The starting design is a 65-residue minibinder against BetI, an HTH-type transcriptional regulator from Actinomycetes. All structures and binding effects here come from a computer model's assessment of the interface, not from measurement.

Target sequence: MAKVDSGQRRREVAEAVWRVVRRGGLEQASVRNVAEEAGLSMGSLRHYFATQADLLSFTMRAVIERVGQRIAALPDEPDPRRRAERVLAELLPLDAERAAENEVWLAFTARAQVDAGLRAVRDEGYAALRAGCRALVEGLAGVADVETETDRLHALLDGLAVHMAVRPDLATADRARAVIARHLDDLEA

Starting binder: MTKEEKAYESAKEYYDQGMTVEEAYEEFKERYPDPDPEDYPAFMAALFYFLFKDYNKVAERRRRR

A model of the two together, with the target as the first chain:
Amino acid sequence: MAKVDSGQRRREVAEAVWRVVRRGGLEQASVRNVAEEAGLSMGSLRHYFATQADLLSFTMRAVIERVGQRIAALPDEPDPRRRAERVLAELLPLDAERAAENEVWLAFTARAQVDAGLRAVRDEGYAALRAGCRALVEGLAGVADVETETDRLHALLDGLAVHMAVRPDLATADRARAVIARHLDDLEA
Amino acid sequence: MTKEEKAYESAKEYYDQGMTVEEAYEEFKERYPDPDPEDYPAFMAALFYFLFKDYNKVAERRRRR
Repeated sequence: MAKVDSGQRRREVAEAVWRVVRRGGLEQASVRNVAEEAGLSMGSLRHYFATQADLLSFTMRAVIERVGQRIAALPDEPDPRRRAERVLAELLPLDAERAAENEVWLAFTARAQVDAGLRAVRDEGYAALRAGCRALVEGLAGVADVETETDRLHALLDGLAVHMAVRPDLATADRARAVIARHLDDLEA
Repeated sequence: MTKEEKAYESAKEYYDQGMTVEEAYEEFKERYPDPDPEDYPAFMAALFYFLFKDYNKVAERRRRR
């Protein structure tokens, strides 16, 4: 696979995968369905993805990269507290697009518990989020126990993400923002 | 230098060169085609650490647009 061709084809496939997932969920992201969506033969797609696990891992990496792109595009924010609020909002299912990303993350994470072929990407996502939380905690509080507060923030985000997926009628965007604001207030105390 | 420290130095270097998250990840994969399993999580951690910290290279990339 040529490097330049691989990169461009990768983006085209990622977009097709995303459309399939948005329409029918992660379980619809088969080589056949993605090939149809991308306008590629199954043979062409199998050249890039030998197994469904390969395609699912690619899908999850695409989600991680989408989140990273949105955070990178945030306006400059010199106030660390407001920066943290804006960054954390990109990680929560506060609109349809972010809700779809959250559904992919939850489904992928559950599947990776029983499919070792998916664990590498789950570990990448876990490590990325944990390290990001550490950066936010370090910037906010001068906290004596940064490791513990990193774990607390990380767990809070995961918990909110689950609640917002299973009970969006109760765990609303407004409630999630209020919980985050209270948590950040507590870190600064 | 630990694996974590090397990952953080590499991520900072790639951002200093103006790379996005995607570009930095792909560059890492090209330079280390057979890495240990723990290398990718460590590198992703480093990328997102600087990204969440609002590292200056993200803002510089926007200025170039």

The binder sits mainly on its third helix. Its Phe48, Leu51 and Phe52 cover a largely nonpolar patch of BetI's helices, while its Tyr40, Pro41 and Met44 gather around the target's Glu124. From helix 2, its Glu22 and Tyr25 reach BetI's Glu65 and Arg61, respectively. Each step mutates the template, meaning the best binder so far, and is compared with it.

Problem: What happens on changing phenylalanine 48 to lysine, in helix 3?

Solution: The design ranks far worse and is discarded. Phe48 rests against BetI's Ile64, Gly68 and Ala128, whereas the lysine variant cannot be placed reliably on the target. Burying a charge on this nonpolar surface is probably costly.

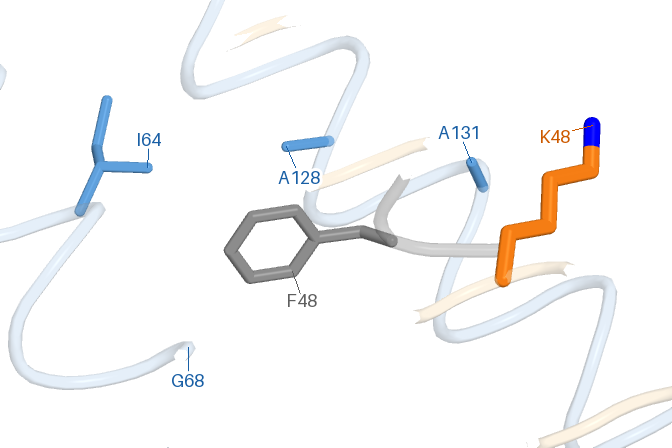
Phenylalanine 48 (gray) to lysine (orange), with BetI's Ile64, Gly68 and Ala128 in blue. Dashes in these pictures mark polar contacts in a single prediction; some don't hold up in repeat predictions, and the text doesn't count them.

Problem: How do tyrosine 25 to arginine, in helix 2, and phenylalanine 52 to tryptophan, in helix 3, fare together?

Solution: They rank about level with the template, which stays. Arg25 trades tyrosine's hydrogen bonds for salt bridges to BetI's Glu65 and Glu124, but lies near the target's positive Arg61. Trp52 keeps the phenylalanine's contacts and also reaches BetI's Leu129 and Cys133. Gains and costs may cancel.

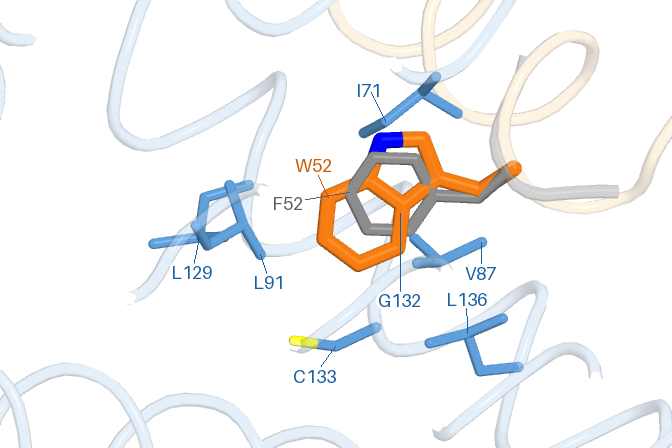
Phenylalanine 52 to tryptophan, among BetI's Ile71, Val87, Leu91, Leu129 and Cys133.

Problem: What follows from tyrosine 55 to proline, in the loop after helix 3?

Solution: The mutation is predicted to improve binding and enters the template. Tyr55 has no lasting partner, while Pro55 nestles against BetI's Ile71 and Arg83. Its compact ring may both fit there and stiffen the loop. Elsewhere, binder Glu22 gains a salt bridge to target Arg11, and binder Tyr25 loses its hydrogen bond to target Glu124.

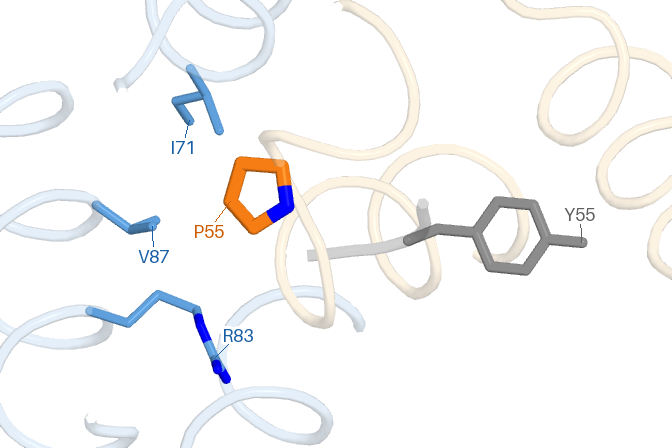
Tyrosine 55 to proline near BetI's Ile71 and Arg83, with the old binder overlaid on the new pose.

Problem: What is the effect of asparagine 56 to glycine, in helix 4?

Solution: Predicted binding is essentially unchanged, and the template stays. Asn56 leans on BetI's Pro75 and Asp76, whereas glycine only grazes that loop. The asparagine's contacts seem to contribute little.

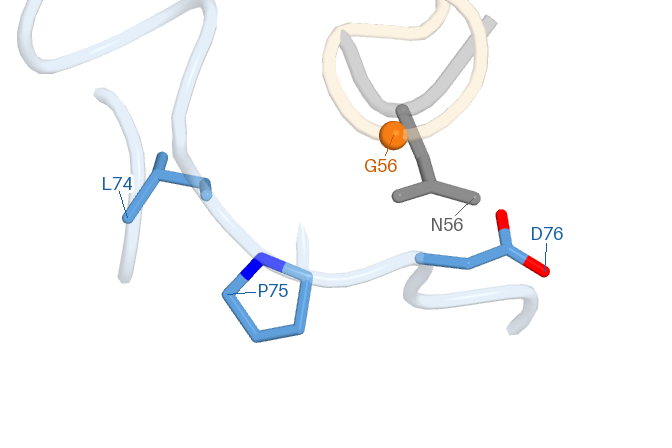
Asparagine 56 to glycine, beside BetI's Leu74, Pro75 and Asp76.

Problem: Suppose a step combines glutamate 22 to aspartate, tyrosine 25 to tryptophan and phenylalanine 48 to asparagine. What results?

Solution: By the model, this design is far less likely to bind, and it is dropped. Both helix 2 positions disengage, giving up salt bridges to BetI's Arg10 and Arg11 and a hydrogen bond to its Arg61. Asn48 hydrogen-bonds to the backbone of target Ala128 but leaves the target's Ile64 and Gly68. Any of these losses could matter.

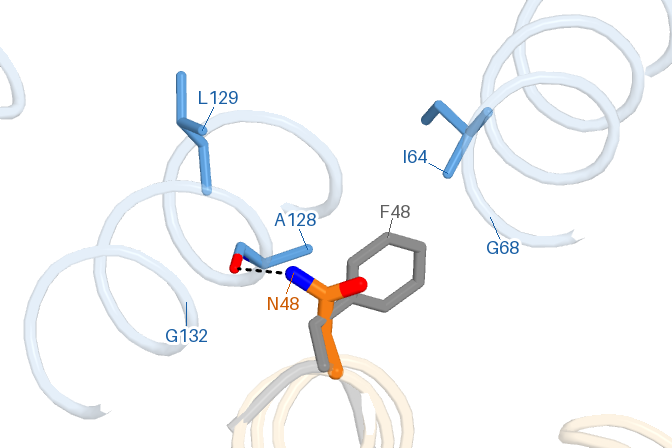
Phenylalanine 48 to asparagine, with BetI's Ile64, Gly68 and Ala128.

Problem: How does alanine 45 to arginine, in helix 3, compare?

Solution: It ranks far worse, so alanine stays. Either side chain touches BetI's Ala127, and binder Tyr49 loses contact with target Arg134. These small differences hardly explain the drop, though a long, charged side chain may fit poorly where a methyl group suffices.

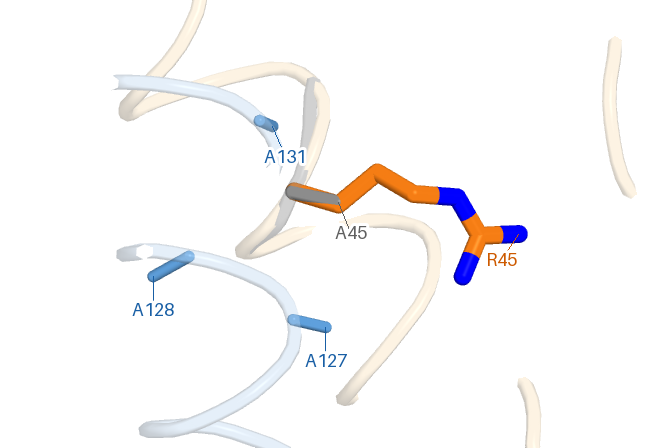
Alanine 45 to arginine, facing BetI's Ala127, Ala128 and Ala131.

Problem: What comes of glutamate 22 to arginine, tyrosine 40 to valine and phenylalanine 48 to isoleucine?

Solution: Together they are predicted to impair binding greatly, and none is kept. Arg22 puts a like charge beside BetI's Arg11 in place of a salt bridge. Val40 still meets target Glu124, but Ile48 retains only target Ala128. Repulsion and reduced nonpolar coverage are both plausible causes.

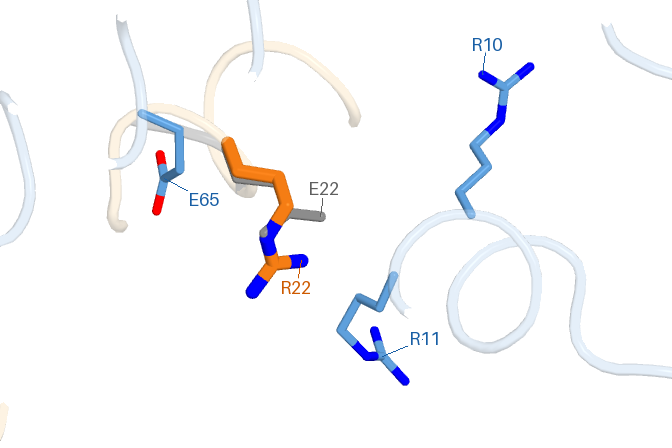
Glutamate 22 to arginine, near BetI's Arg10, Arg11 and Glu65.

Problem: How does the design respond to tyrosine 15 to phenylalanine, in helix 1, with asparagine 56 to glycine and glutamate 60 to arginine, in helix 4?

Solution: It ranks better, and all three mutations carry forward. Arg60 forms a salt bridge with BetI's Asp76, where glutamate has no stable contact. Position 15 stays off the interface, and Gly56, neutral when tried alone, just brushes the target's loop. The new charge pair is a reasonable explanation, but no variant isolates it.

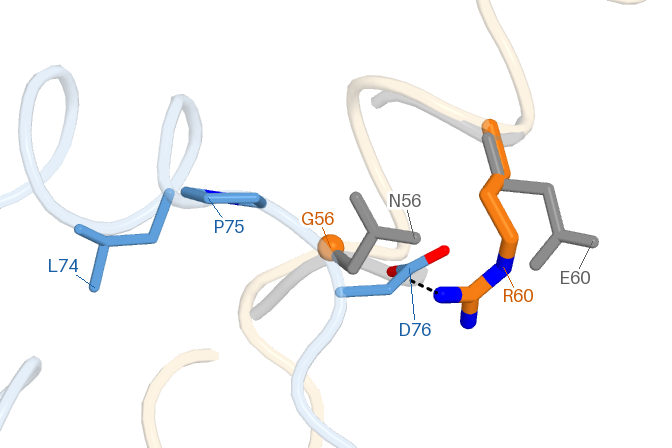
Asparagine 56 to glycine and glutamate 60 to arginine, by BetI's Leu74, Pro75 and Asp76.

Problem: What does glutamate 26 to aspartate, in helix 2, do?

Solution: The ranking hardly moves, and the template is retained. Neither side chain engages BetI consistently, so shortening it while keeping its charge presumably leaves the interface alone.

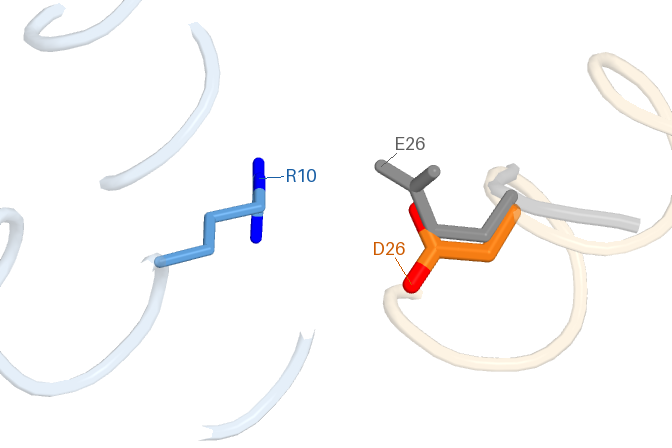
Glutamate 26 to aspartate, with BetI's Arg10.

Problem: Where does proline 55 to tryptophan leave the design?

Solution: The model finds it far less likely to bind, so proline remains. Trp55 gives up BetI's Ile71 and Arg83 and merely skims its Ala72, from which binder Val58 also withdraws. Like the original tyrosine, this large aromatic seems unable to settle where proline does.

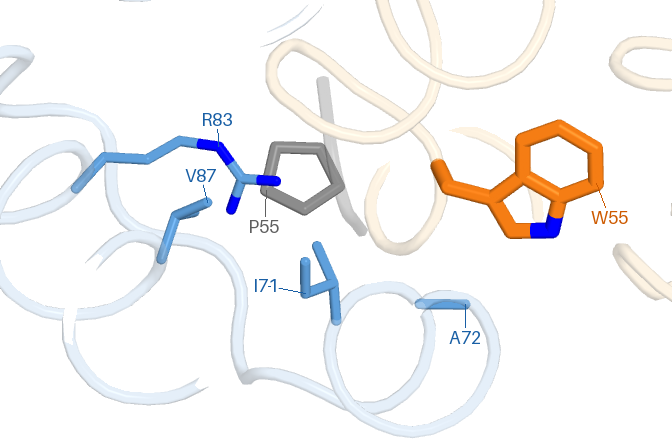
Proline 55 to tryptophan, with BetI's Ile71, Ala72 and Arg83.

Problem: What about proline 41 to arginine, in helix 3, with arginine 61 to lysine, in helix 4?

Solution: This pair is predicted to improve binding and joins the template. Pro41 touches BetI's Asp123 and Glu124, while Arg41 lies along its Asp123 and Ala127. A positive charge may suit this acidic neighborhood, although no salt bridge appears. Binder position 61 makes no persistent contact either way, but its share cannot be separated.

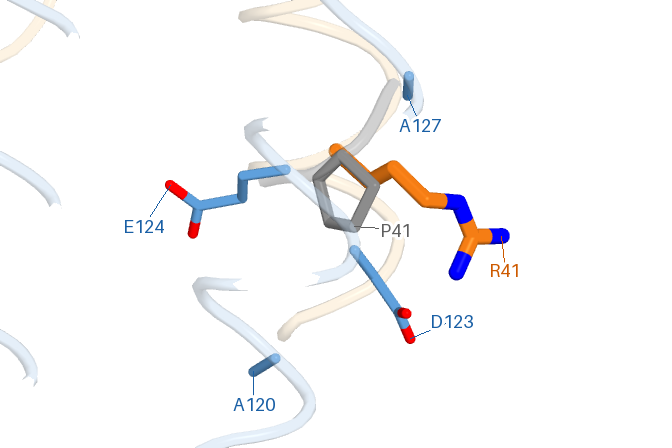
Proline 41 to arginine, alongside BetI's Asp123, Glu124 and Ala127.

Problem: How does phenylalanine 52 to tryptophan fare by itself?

Solution: It ranks worse and is not kept. Phe52 sits among BetI's Ile71, Val87, Leu91, Gly132 and Leu136, and tryptophan again adds the target's Leu129 and Cys133. Touching more need not mean fitting better, and the larger ring may crowd the pocket. In the earlier, neutral step, Arg25 or the different template may have masked this cost.

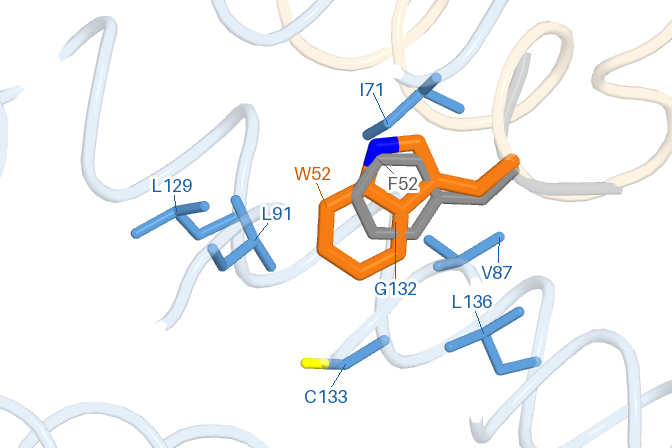
Phenylalanine 52 to tryptophan, amid BetI's Val87, Leu91, Leu129, Cys133 and Leu136.

Problem: What does proline 55 to tryptophan do on the present template?

Solution: Predicted binding again suffers greatly, and proline stays. Trp55 now holds no stable contact, and binder Val21 and Glu22 slip off BetI's Glu65. New contacts, including a backbone hydrogen bond between binder Leu51 and target Arg83, apparently cannot compensate.

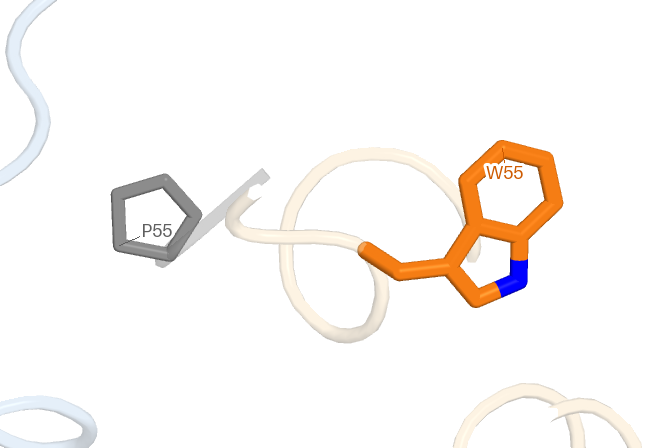
Proline 55 to tryptophan, with the old binder overlaid on the new pose and no target residue near enough to draw.

Problem: What results from glutamate 22 to lysine, plus tyrosine 40 to glutamate and lysine 53 to tyrosine in helix 3?

Solution: The variant ranks far worse and is set aside. Lys22 loses the salt bridge to BetI's Arg11. Glu40 pairs with target Arg61 but sits near the target's negative Glu124, and binder Tyr25 lets go of that arginine. Tyr53 rests on target Ala135, which lysine scarcely reaches. Poorer charge matching may contribute, though no single mutation can be blamed.

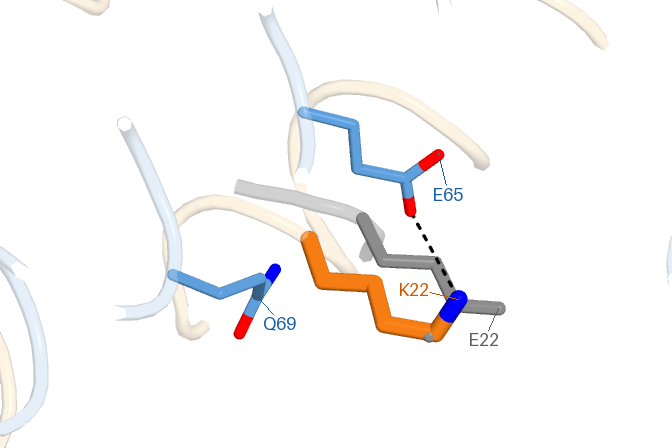
Glutamate 22 to lysine near BetI's Glu65 and Gln69, with the old binder overlaid on the new pose.

Problem: How do tyrosine 49 to histidine and phenylalanine 52 to glycine, both in helix 3, affect the design?

Solution: Binding becomes far less likely by the model, and the template stands. Tyr49 lies against BetI's Ala131, Arg134 and Ala135 and hydrogen-bonds to its Glu138, while the variant has no dependable placement. Glycine would empty the nonpolar pocket and could weaken the helix, and histidine has less reach than tyrosine. Either mutation might be responsible.

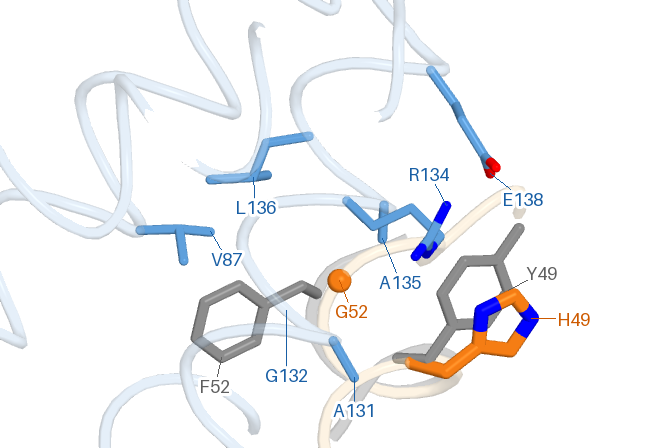
Tyrosine 49 to histidine and phenylalanine 52 to glycine, overlaid on the earlier design's pose near BetI's Val87, Leu136 and Glu138.

Problem: What happens with tyrosine 25 to phenylalanine, arginine 41 to methionine and alanine 45 to glutamate?

Solution: The combination is predicted to impair binding and is not adopted. Lacking the hydroxyl, Phe25 loses the hydrogen bond to BetI's Arg61 and shifts to its Glu65. Met41 keeps arginine's contacts and adds target Glu124, and Glu45 still touches target Ala127. The lost bond may matter, as may making the binder more negative beside an acidic patch.

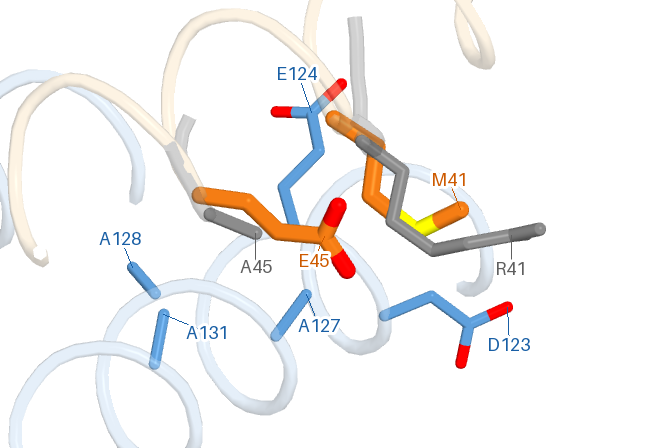
Arginine 41 to methionine and alanine 45 to glutamate, by BetI's Asp123, Glu124 and Ala127.

The best design ranks far better than the start and has a confidently predicted interface. It carries tyrosine 15 to phenylalanine, proline 41 to arginine, tyrosine 55 to proline, asparagine 56 to glycine, glutamate 60 to arginine and arginine 61 to lysine.

Final binder: MTKEEKAYESAKEYFDQGMTVEEAYEEFKERYPDPDPEDYRAFMAALFYFLFKDPGKVARKRRRR

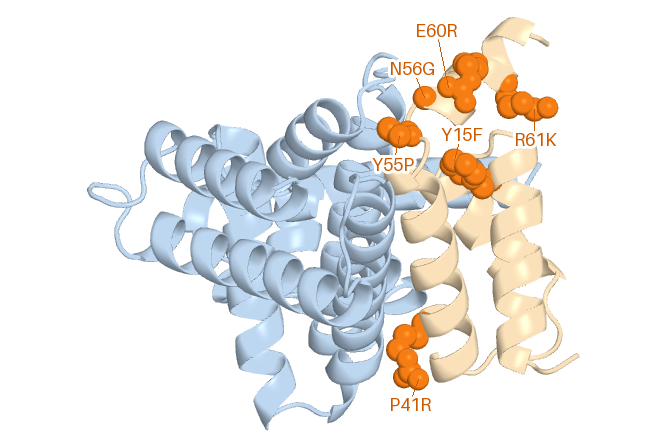
The final complex, with BetI pale blue, the binder pale orange and the side chains that differ from the start as orange spheres.

Against BetI, the predictions favor a nonpolar core on the binder's third helix: phenylalanine at 48 over the target's Ile64, Gly68 and Ala128, phenylalanine at 52 in the neighboring pocket, and a small alanine at 45. In the following loop, they favor proline at 55 against the target's Ile71 and Arg83.

Around this core they favor complementary polar partners, though the evidence comes from combined mutations. The binder's Glu22 pairs with target Arg11, its Tyr25 with target Arg61, its Tyr49 with target Glu138 and its Arg60 with target Asp76, while its Arg41 lies beside target Asp123.

The predictions disfavor lysine at binder position 48, arginine at 45, tryptophan at 52 and large aromatics at 55. Every step that replaces Glu22 also ranks far worse, always alongside other mutations. Fit and charge matching appear to matter more than simply adding contacts.